The target is the lysozyme inhibitor LprI N-terminal domain-containing protein from Kingella denitrificans.

Target sequence: MKKYFISMMLLPALAMADGGELARCEQTFRDNMDIMAFPMYCTQNPTTPAQDAALQRHLEALNRCEAFAKRLPQTQYNQMMARLDAYVKPAALKVRALSDRPQEFQQYCTEQLGKAARLLQKY

Starting antibody Fv, with heavy (HC) and light (LC) chains each numbered sequentially: VH: EVQLVESGGGLVQPGGSLRLSCAASGFDIDFYFMSWVRQAPGKGLEWVANIGLAAGKKYYLDSLKGRFTISRDNAKNSLYLQMNSLRAEDTAVYYCARDPQFLFLSKNPWGQGTLVTVSS VL: DIQMTQSPSSLSASVGDRVTITCRASQGILLFLAWYQQKPGKAPKLLLYAASNLQSGVPSRFSGSGSGTDFTLTISSLQPEDFATYYCQQYLTYPYTFGQGTKVEIK

Computed backbone of the complex, before any changes:
């Protein structure tokens, strides 16, 4: 769904479905892919106890954004899900392609775990 | 629709072997971590094993390590559990499921289960 | 391993009652907590994940709360179809572990 359509919608339902919250929540869902899902290809425990406070805040943000996503018109929800799928699918295919190349896989994992740690710092 | 169907259960003698299968539809198994969970008759749920996406990432309940092997065949969109040296305490309904870490914004049904009975 | 302890082990309640089931983790699990419903002879059904997120298709009378070590499942107005055993599960780390279950019987 185009972001401009969400902004235009705001005249009648302005406070409920603003384009800023859609953008923030879609980013929060993407962050979860980079913080939890993608690092799990490398390790079962992608975060450390030192990160627990930030991880808690991230999970709380995800819960709020899930509530927001449930209130989206079906068309906008489907478009957001399609964009998230397009974000996830190339990453998953890359990891599958690296599974028999251990040096490249290890480099991917070092980079991805570092990205997850940096993203958690913003929470 | 996401669906998981287990098969391969049956009656087997102690010390025997059995291979369980889980056929997935509605999603590509090669993008998810997959799990086996069991439930002995009249008992609670017990996590058995998990397999990740990357080669060799497999996790087992400690007491089952060495006897059970989880595997996947991405071309057949299927998950397997090879059970060797079976004991009476392995008698249970065995379920397959996607790893809960992937529950966000998605459905996560369990299969109907397949019964394994280990008895003389 | 993280131990999950449910309370009570069983309860009886009338249709319309508010039912509360608690789950305690032996160490902090943040929000990595799921609730399942299991009816006799059936596979478990996911009700809630991330402590409070209601799975699609689950009635709104089910709700969850808590974080860290102490979690609660609430059924705001018990219905006849809610007769079942309820399980909590932590999924922070392997082995994933379940509570022992709470059997809810309808009077």
């Amino acid at each position: 769904m185009k972001k401009y359509f969400i902004s235009m919608m705001l005249l009648p339902a302005l406070a409920m479905a603003d384009g800023g919250e859609l953008a923030r929540c879609e980013q929060t869902f993407r962050d979860n892919m980079d913080i939890m899902a993608f690092p799990m290809y490398c390790t079962q425990n992608p975060t450390t106890p030192a990160q627990d406070a930030a991880l808690q805040r991230h999970l709380e943000a995800l819960n709020r954004c899930e509530a927001f996503a449930k209130r989206l018109p079906q068309t906008q929800y489907n478009q957001m899900m399609a964009r998230l799928d397009a974000y996830v699918k190339p990453a998953a295919l890359k990891v599958r392609a690296l599974s028999d190349r251990p040096q490249e896989f290890q480099q991917y994992c070092t980079e991805q775990l570092g990205k997850a740690a940096r993203l958690l710092q913003k929470y | 629709e996401v669906q998981l169907v287990e098969s391969g259960g049956g009656l087997v003698q102690p010390g025997g072997s059995l291979r369980l299968s889980c056929a997935a539809s509605g999603f590509d198994i090669d993008f998810y971590f997959m799990s086996w969970v069991r439930q002995a008759p009249g008992k609670g749920l017990e996590w058995v094993a998990n397999i990740g996406l990357a080669a060799g990432k497999k996790y087992y309940l400690d007491s089952l390590k060495g006897r059970f092997t989880i595997s996947r065949d991405n071309a057949k969109n299927s998950l397997y559990l090879q059970m060797n040296s079976l004991r009476a305490e392995d008698t249970a309904v065995y379920y397959c499921a996607r790893d809960p870490q992937f529950l966000f914004l998605s459905k996560n049904p369990w299969g109907q289960g397949t019964l394994v009975t280990v008895s003389s | 391993d993280i131990q999950m302890t449910q309370s009570p082990s069983s309860l009886s309640a009338s249709v319309g009652d508010r039912v509360t089931i608690t789950c305690r983790a032996s160490q902090g699990i943040l929000l990595f907590l799921a609730w399942y419903q299991q009816k006799p002879g059936k596979a478990p059904k996911l009700l809630l994940y991330a402590a409070s997120n209601l799975q699609s298709g689950v009635p709104s009378r089910f709700s969850g709360s808590g974080s860290g070590t102490d979690f609660t499942l609430t059924i705001s107005s018990l219905q006849p179809e809610d007769f079942a055993t309820y399980y909590c599960q932590q999924y922070l780390t392997y082995p994933y572990t379940f509570g022992q279950g709470t059997k809810v019987e309808i009077k």

All structures and binding outcomes here are computer predictions, not measurements.

Trial 1 is HC A54Y with LC L92N/Y94D, which confers greatly diminished predicted binding compared with the starting design. In CDR-H2, the tyrosine lies against target K89 and A92, whereas alanine only grazed Y41. In CDR-L3, N92 stays peripheral and D94 gives up most of the old tyrosine's packing on target loop residue Q44. HC Y59 also loses Q44, and HC F104 loses target L62 and E66. These losses plausibly outweigh the new contact, and the starting design remains the baseline.

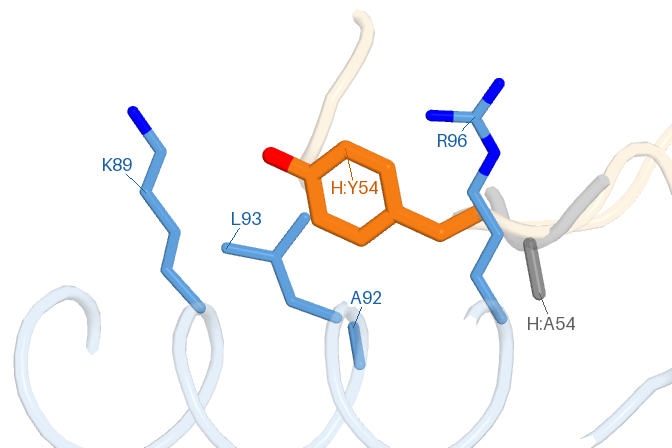
HC A54Y near target K89, A92, L93 and R96, with the old binder laid onto the new pose (old side chain gray, new orange, target residues blue). These views use one predicted model apiece and draw its polar contacts as dashes; the text goes by what most predictions agree on, which may be fewer bonds.

Where LC Y49I/L54A/Y96I is made, in trial 2, predicted affinity slips. Isoleucine at framework position 49 has no hydroxyl to keep the hydrogen bond to target E66, and LC I96 drops a faint contact with target Q44. LC A54 still bonds to target K70, since that bond uses the backbone. HC L105 gains target Y77. The contacts do not single out a cause, and the set is dropped.

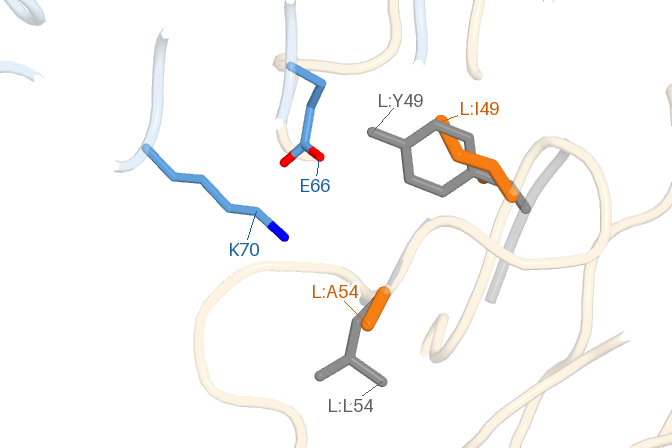
LC L54A and Y49I beside target E66 and K70.

Should trial 3's HC D30E/A54L with LC L92R be adopted, the target is expected to be held more tightly. HC E30, in CDR-H1, preserves the salt bridge to target R96. Leucine at HC 54 reaches farther than alanine and packs against V95 and R96 on the same target helix. At LC 92, a leucine that hardly met the target becomes an arginine that hydrogen-bonds to target T47 and pairs with D52. Both the added packing and the new charge pair could contribute. All three substitutions enter the baseline.

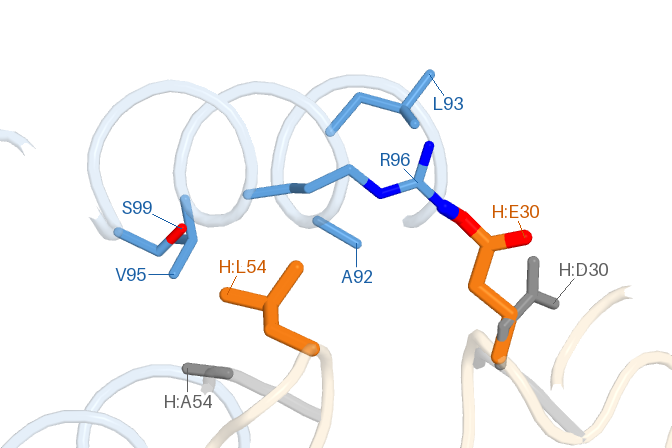
HC A54L and D30E near target A92, V95 and R96, with the old binder laid onto the new pose.

The model suggests that trial 4, HC L54Q with LC L54E/Q55N, has little effect on recognition of the target. HC Q54 leaves target V95 and R96 and only brushes S99. LC E54 retains the backbone bond to target K70, and LC 55 makes no lasting contact either way. In CDR-H3, F104 gains target F29, while F102 loses A37 and L105 loses M80. The leucine's packing at HC 54 thus seems dispensable, at least in this combination. The baseline is unchanged.

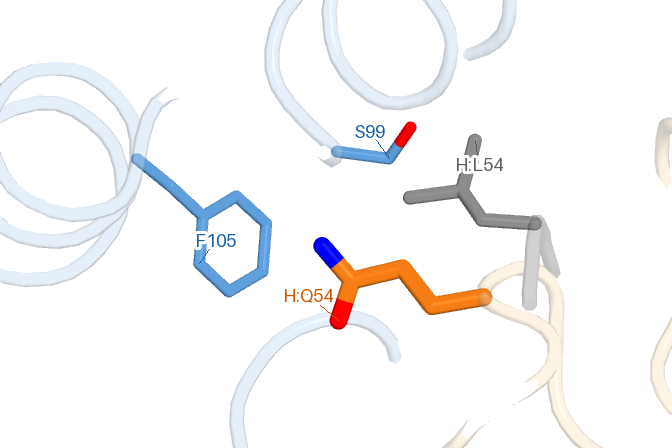
HC L54Q near target S99 and F105, with the old binder laid onto the new pose.

Trial 5, HC F31I/L54P with LC R92M, is likely detrimental to binding relative to the baseline. The smaller HC I31 keeps target A92 but loses K89, and HC P54 keeps R96 but loses V95. Uncharged LC M92 forms neither the salt bridge to target D52 nor the hydrogen bond to T47. Losing that charge pair is a reasonable suspect, though proline may also constrain CDR-H2. None is kept.

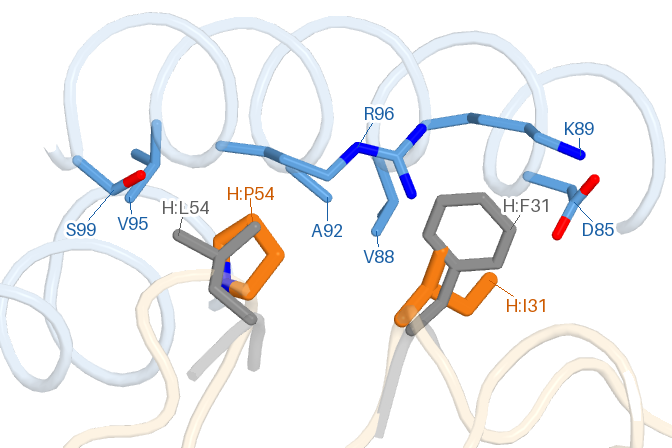
HC L54P and F31I beside target K89, A92, V95 and R96.

For trial 6, LC L31E/Y94T, the prediction is reduced binding. In CDR-L1, L31 packs across target Q56, L59 and E60. Glutamate adds hydrogen bonds to target Q56 and N63 but places a negative charge close to E60. LC T94 still packs on target Q44 and hydrogen-bonds to it. Elsewhere, LC T93 gains a bond to target N45, LC A50 loses its bond to N63, and HC L105 loses M80. Charge repulsion may outweigh the extra hydrogen bonds. The baseline stands.

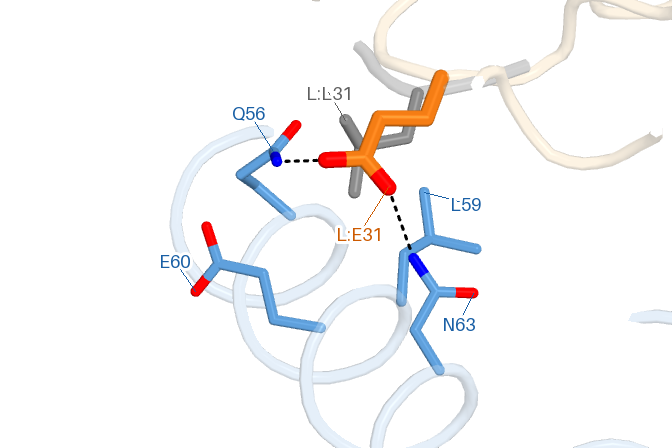
LC L31E among target Q56, L59, E60 and N63.

Judged against the baseline, trial 7's HC L105I with LC L30F confers much weaker predicted binding. HC L105, in CDR-H3, sits against the nonpolar target residues F29, M80 and M81, with its backbone bonded to E66. Isoleucine, which branches nearer the backbone, trades M80 for Y77 and loses that bond. The bulkier LC F30 trades target L59 for Q56, while LC L31, F32 and A50 each lose a contact along the same helix. Despite gains at HC D28 and F104, this suggests that shape matters as well as hydrophobicity. Both substitutions are dropped.

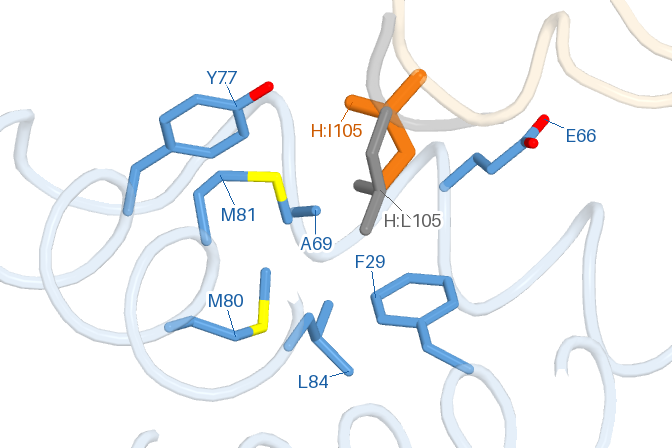
HC L105I among target F29, E66, Y77, M80 and M81.

With HC L54N and LC N53Y/L54M, in trial 8, modelled affinity falls sharply. HC N54 leaves target V95 and R96 for a light touch on S99, much as glutamine did without penalty. In CDR-L2, Y53 replaces asparagine's hydrogen bond to target K70 with packing there and a bond to the E66 backbone. LC M54 keeps its backbone bond to K70. HC L105 gains target L84 but loses M80 and its bond to E66, so the large ring may be disturbing the neighboring CDR-H3. The baseline stays.

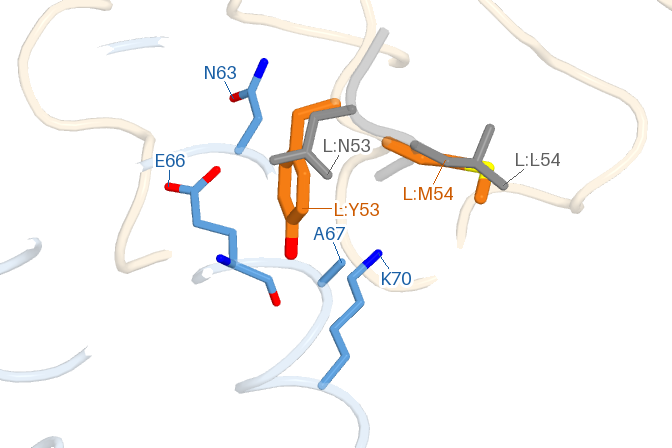
LC N53Y and L54M beside target N63, E66 and K70.

Should HC F33M/G56R be adopted, as in trial 9, the model expects a tighter hold on the target. In CDR-H1, the flexible M33 keeps target M40 but releases Y41, which HC L54 now contacts, and HC L53 gains M40. In CDR-H2, glycine made no steady contact, whereas R56 lays its long side chain against target F105. LC R92 loses its bond to target T47. Better packing around target M40 and Y41, the reach to F105, or both may explain the gain. The pair joins the baseline.

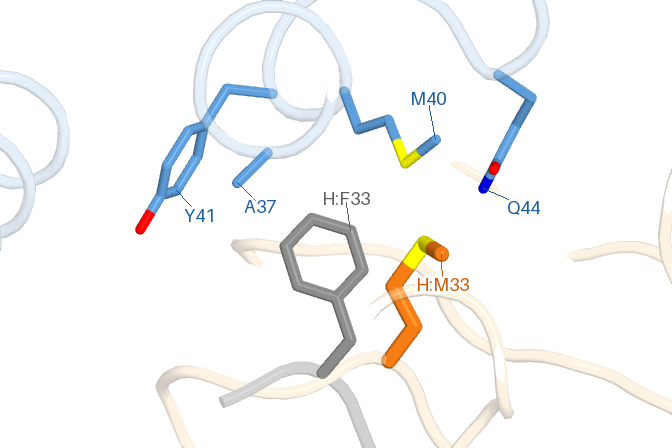
HC F33M beside target A37, M40, Y41 and Q44.

The model suggests that trial 10, HC L54V/L105D with LC S52R, hinders recognition. The shorter HC V54 only grazes target Y41. HC D105 gives up target F29, M80, M81 and the bond to E66, and a carboxylate is a poor partner for that nonpolar patch. LC R52 exchanges serine's hydrogen bond to target N63 for a salt bridge with E60. Neither this nor new HC contacts with target Q44 appears to compensate, and the set is discarded.

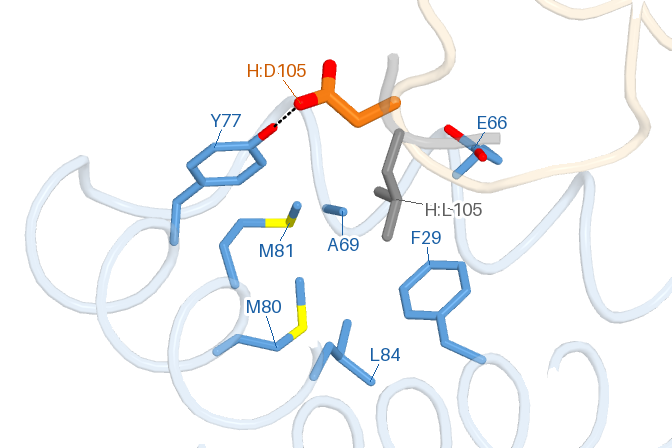
HC L105D near target F29, Y77, M80 and M81.

Trial 11, HC D28E/K107E, is likely neutral for binding. The longer E28 in CDR-H1 reaches target K89 and forms a salt bridge that aspartate does not hold in the baseline. HC 107 stays clear of the target with either charge, and HC F104 gains target L59. A salt bridge at the rim may earn little because water competes for both charges. Neither substitution is carried forward.

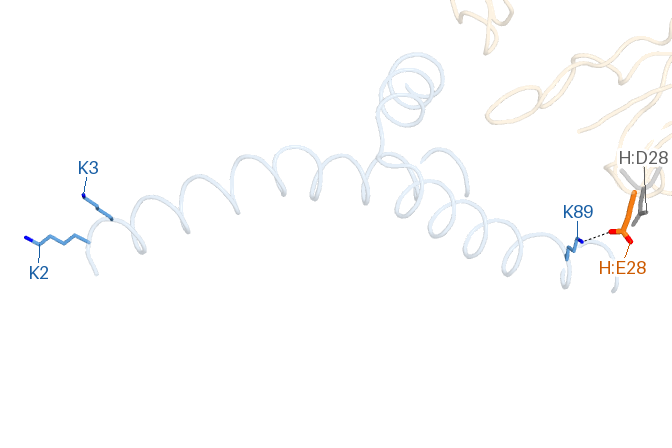
HC D28E near target K2, K3 and K89.

For trial 12, HC Q101F/F104Y, the prediction is essentially unchanged binding. Both sit in CDR-H3. F101 keeps target M40 and adds M36, while Y104 keeps L62, adds packing on E66 and hydrogen-bonds to N63. The rings appear to be accommodated, but the contacts do not explain why these additions bring no gain. The baseline is retained.

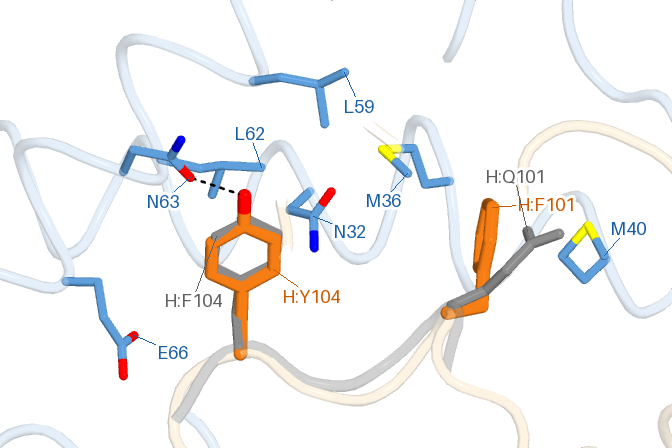
HC F104Y and Q101F among target M36, M40, L62, N63 and E66.

Judged against the baseline, trial 13's HC E30M/F31L confers no real change in predicted binding. M30 gives up the salt bridge to target R96 and packs on L93, and L31 contacts K89 in place of A92. HC D28 now pairs with target K89, and HC L54 gains S99 and F105 as HC R56 loses F105. This edge of the interface seems able to swap one set of contacts for another. The pair is not kept.

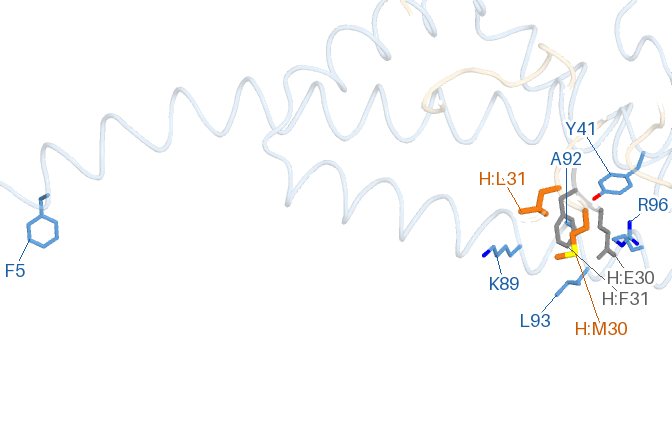
HC F31L and E30M beside target K89, A92, L93 and R96.

Where HC D28N/L105Q is made, in trial 14, computed affinity declines. Position 28 has no steady contact before or after. Q105 touches target Y77 and M81 but loses F29, M80 and the backbone bond to E66, and HC L53 loses M40. A polar amide on this nonpolar patch is the likelier cause, so the baseline keeps its leucine.

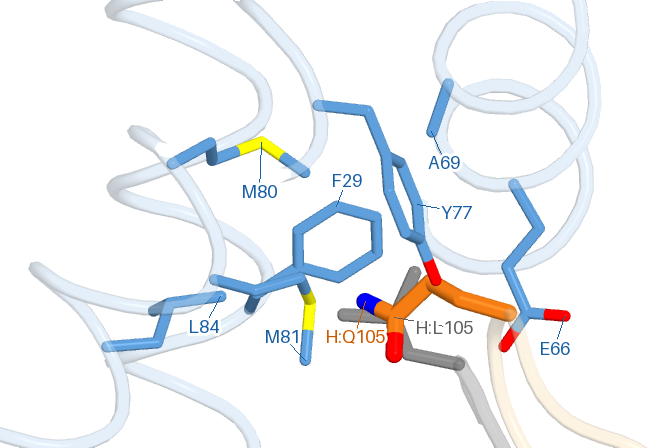
HC L105Q among target F29, Y77, M80 and M81.

Should trial 15's HC F31D/Q101S with LC Y49S be adopted, the target is expected to be held about equally tightly. HC D31 replaces packing on target A92 with a salt bridge to R96. The serines are too short to keep the old contacts, HC 101 with target M40 and LC 49 with E66. HC L54 again takes over target F105 from HC R56. The new charge pair may offset the losses, or those contacts may matter little. Either way, losing the LC Y49 bond is not a sufficient explanation for trial 2. The baseline holds.

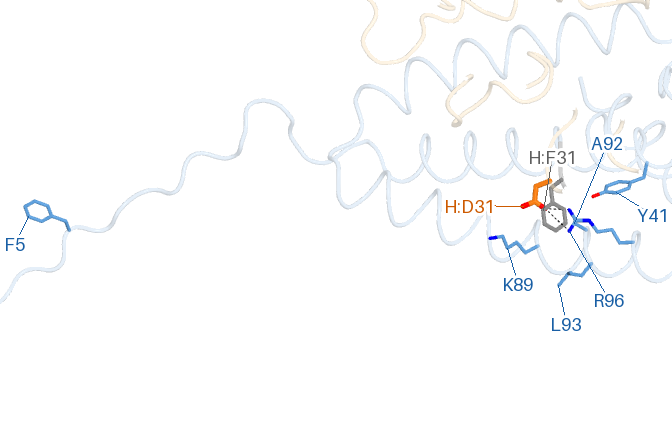
HC F31D beside target K89, A92 and R96.

The model suggests that trial 16, HC L105Y with LC F32G/Y94R, weakens recognition. HC Y105 leaves target F29, M80 and M81 to pack on L84 and hydrogen-bond to D85. Glycine at LC 32 removes the CDR-L1 ring that lay against target M36, L55 and L59. LC R94 preserves both the packing and the hydrogen bond with target Q44. Giving up two nonpolar patches probably accounts for the decline, and the set is dropped.

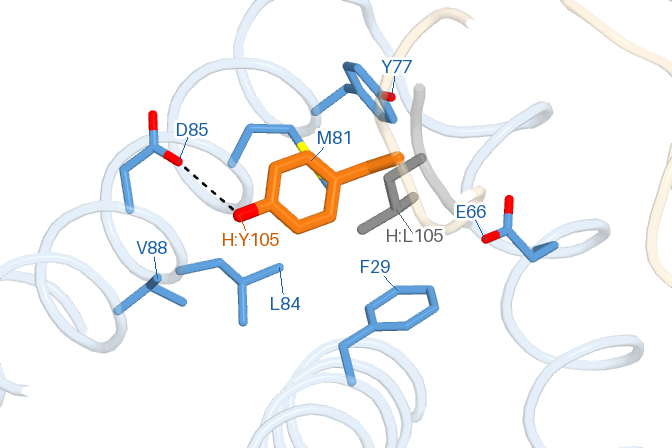
HC L105Y near target F29, M81, L84 and D85.

The best design is the one reached in trial 9, carrying HC D30E/F33M/A54L/G56R and LC L92R. Its predicted binding is far better than that of the starting design, and its modelled interface is confident.

Final sequence: VH: EVQLVESGGGLVQPGGSLRLSCAASGFDIEFYMMSWVRQAPGKGLEWVANIGLLARKKYYLDSLKGRFTISRDNAKNSLYLQMNSLRAEDTAVYYCARDPQFLFLSKNPWGQGTLVTVSS VL: DIQMTQSPSSLSASVGDRVTITCRASQGILLFLAWYQQKPGKAPKLLLYAASNLQSGVPSRFSGSGSGTDFTLTISSLQPEDFATYYCQQYRTYPYTFGQGTKVEIK

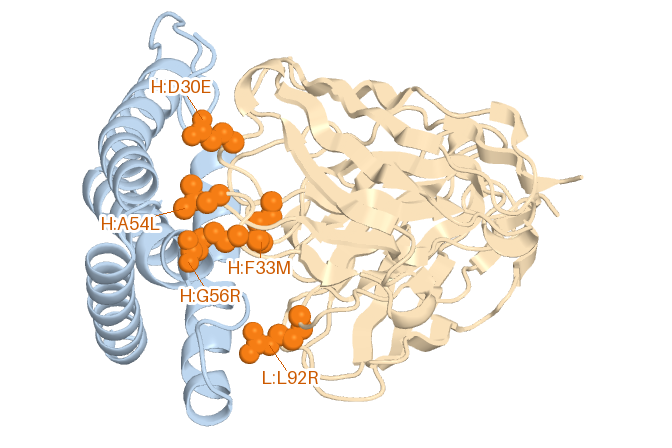
The final complex, with the target pale blue, the binder pale orange and side chains that differ from the start as orange spheres.

The predictions favor well-fitted nonpolar side chains on this target's helices, although no substitution was tested alone. Leucine is preferred at HC 105, against target F29, M80 and M81, since every set that replaces it fares worse. The best design also keeps LC L30, L31 and F32 over target M36, L55 and L59, and covers M40, Y41 and V95 with HC M33, L53 and L54. Glutamine is tolerated at HC 54.

Around these patches, the predictions favor arginine at LC 92 facing target D52 and a long side chain at HC 56 reaching F105. They also support keeping the small polar LC S52 and N53 by target N63, and LC Y94 on Q44. HC 28, 30, 31 and 101 look more permissive. The changes to avoid are those associated with weaker predicted binding: an acid beside target E60, a polar or differently shaped residue at HC 105, loss of the LC F32 ring, and bulky aromatics at LC 30, LC 53 or HC 54.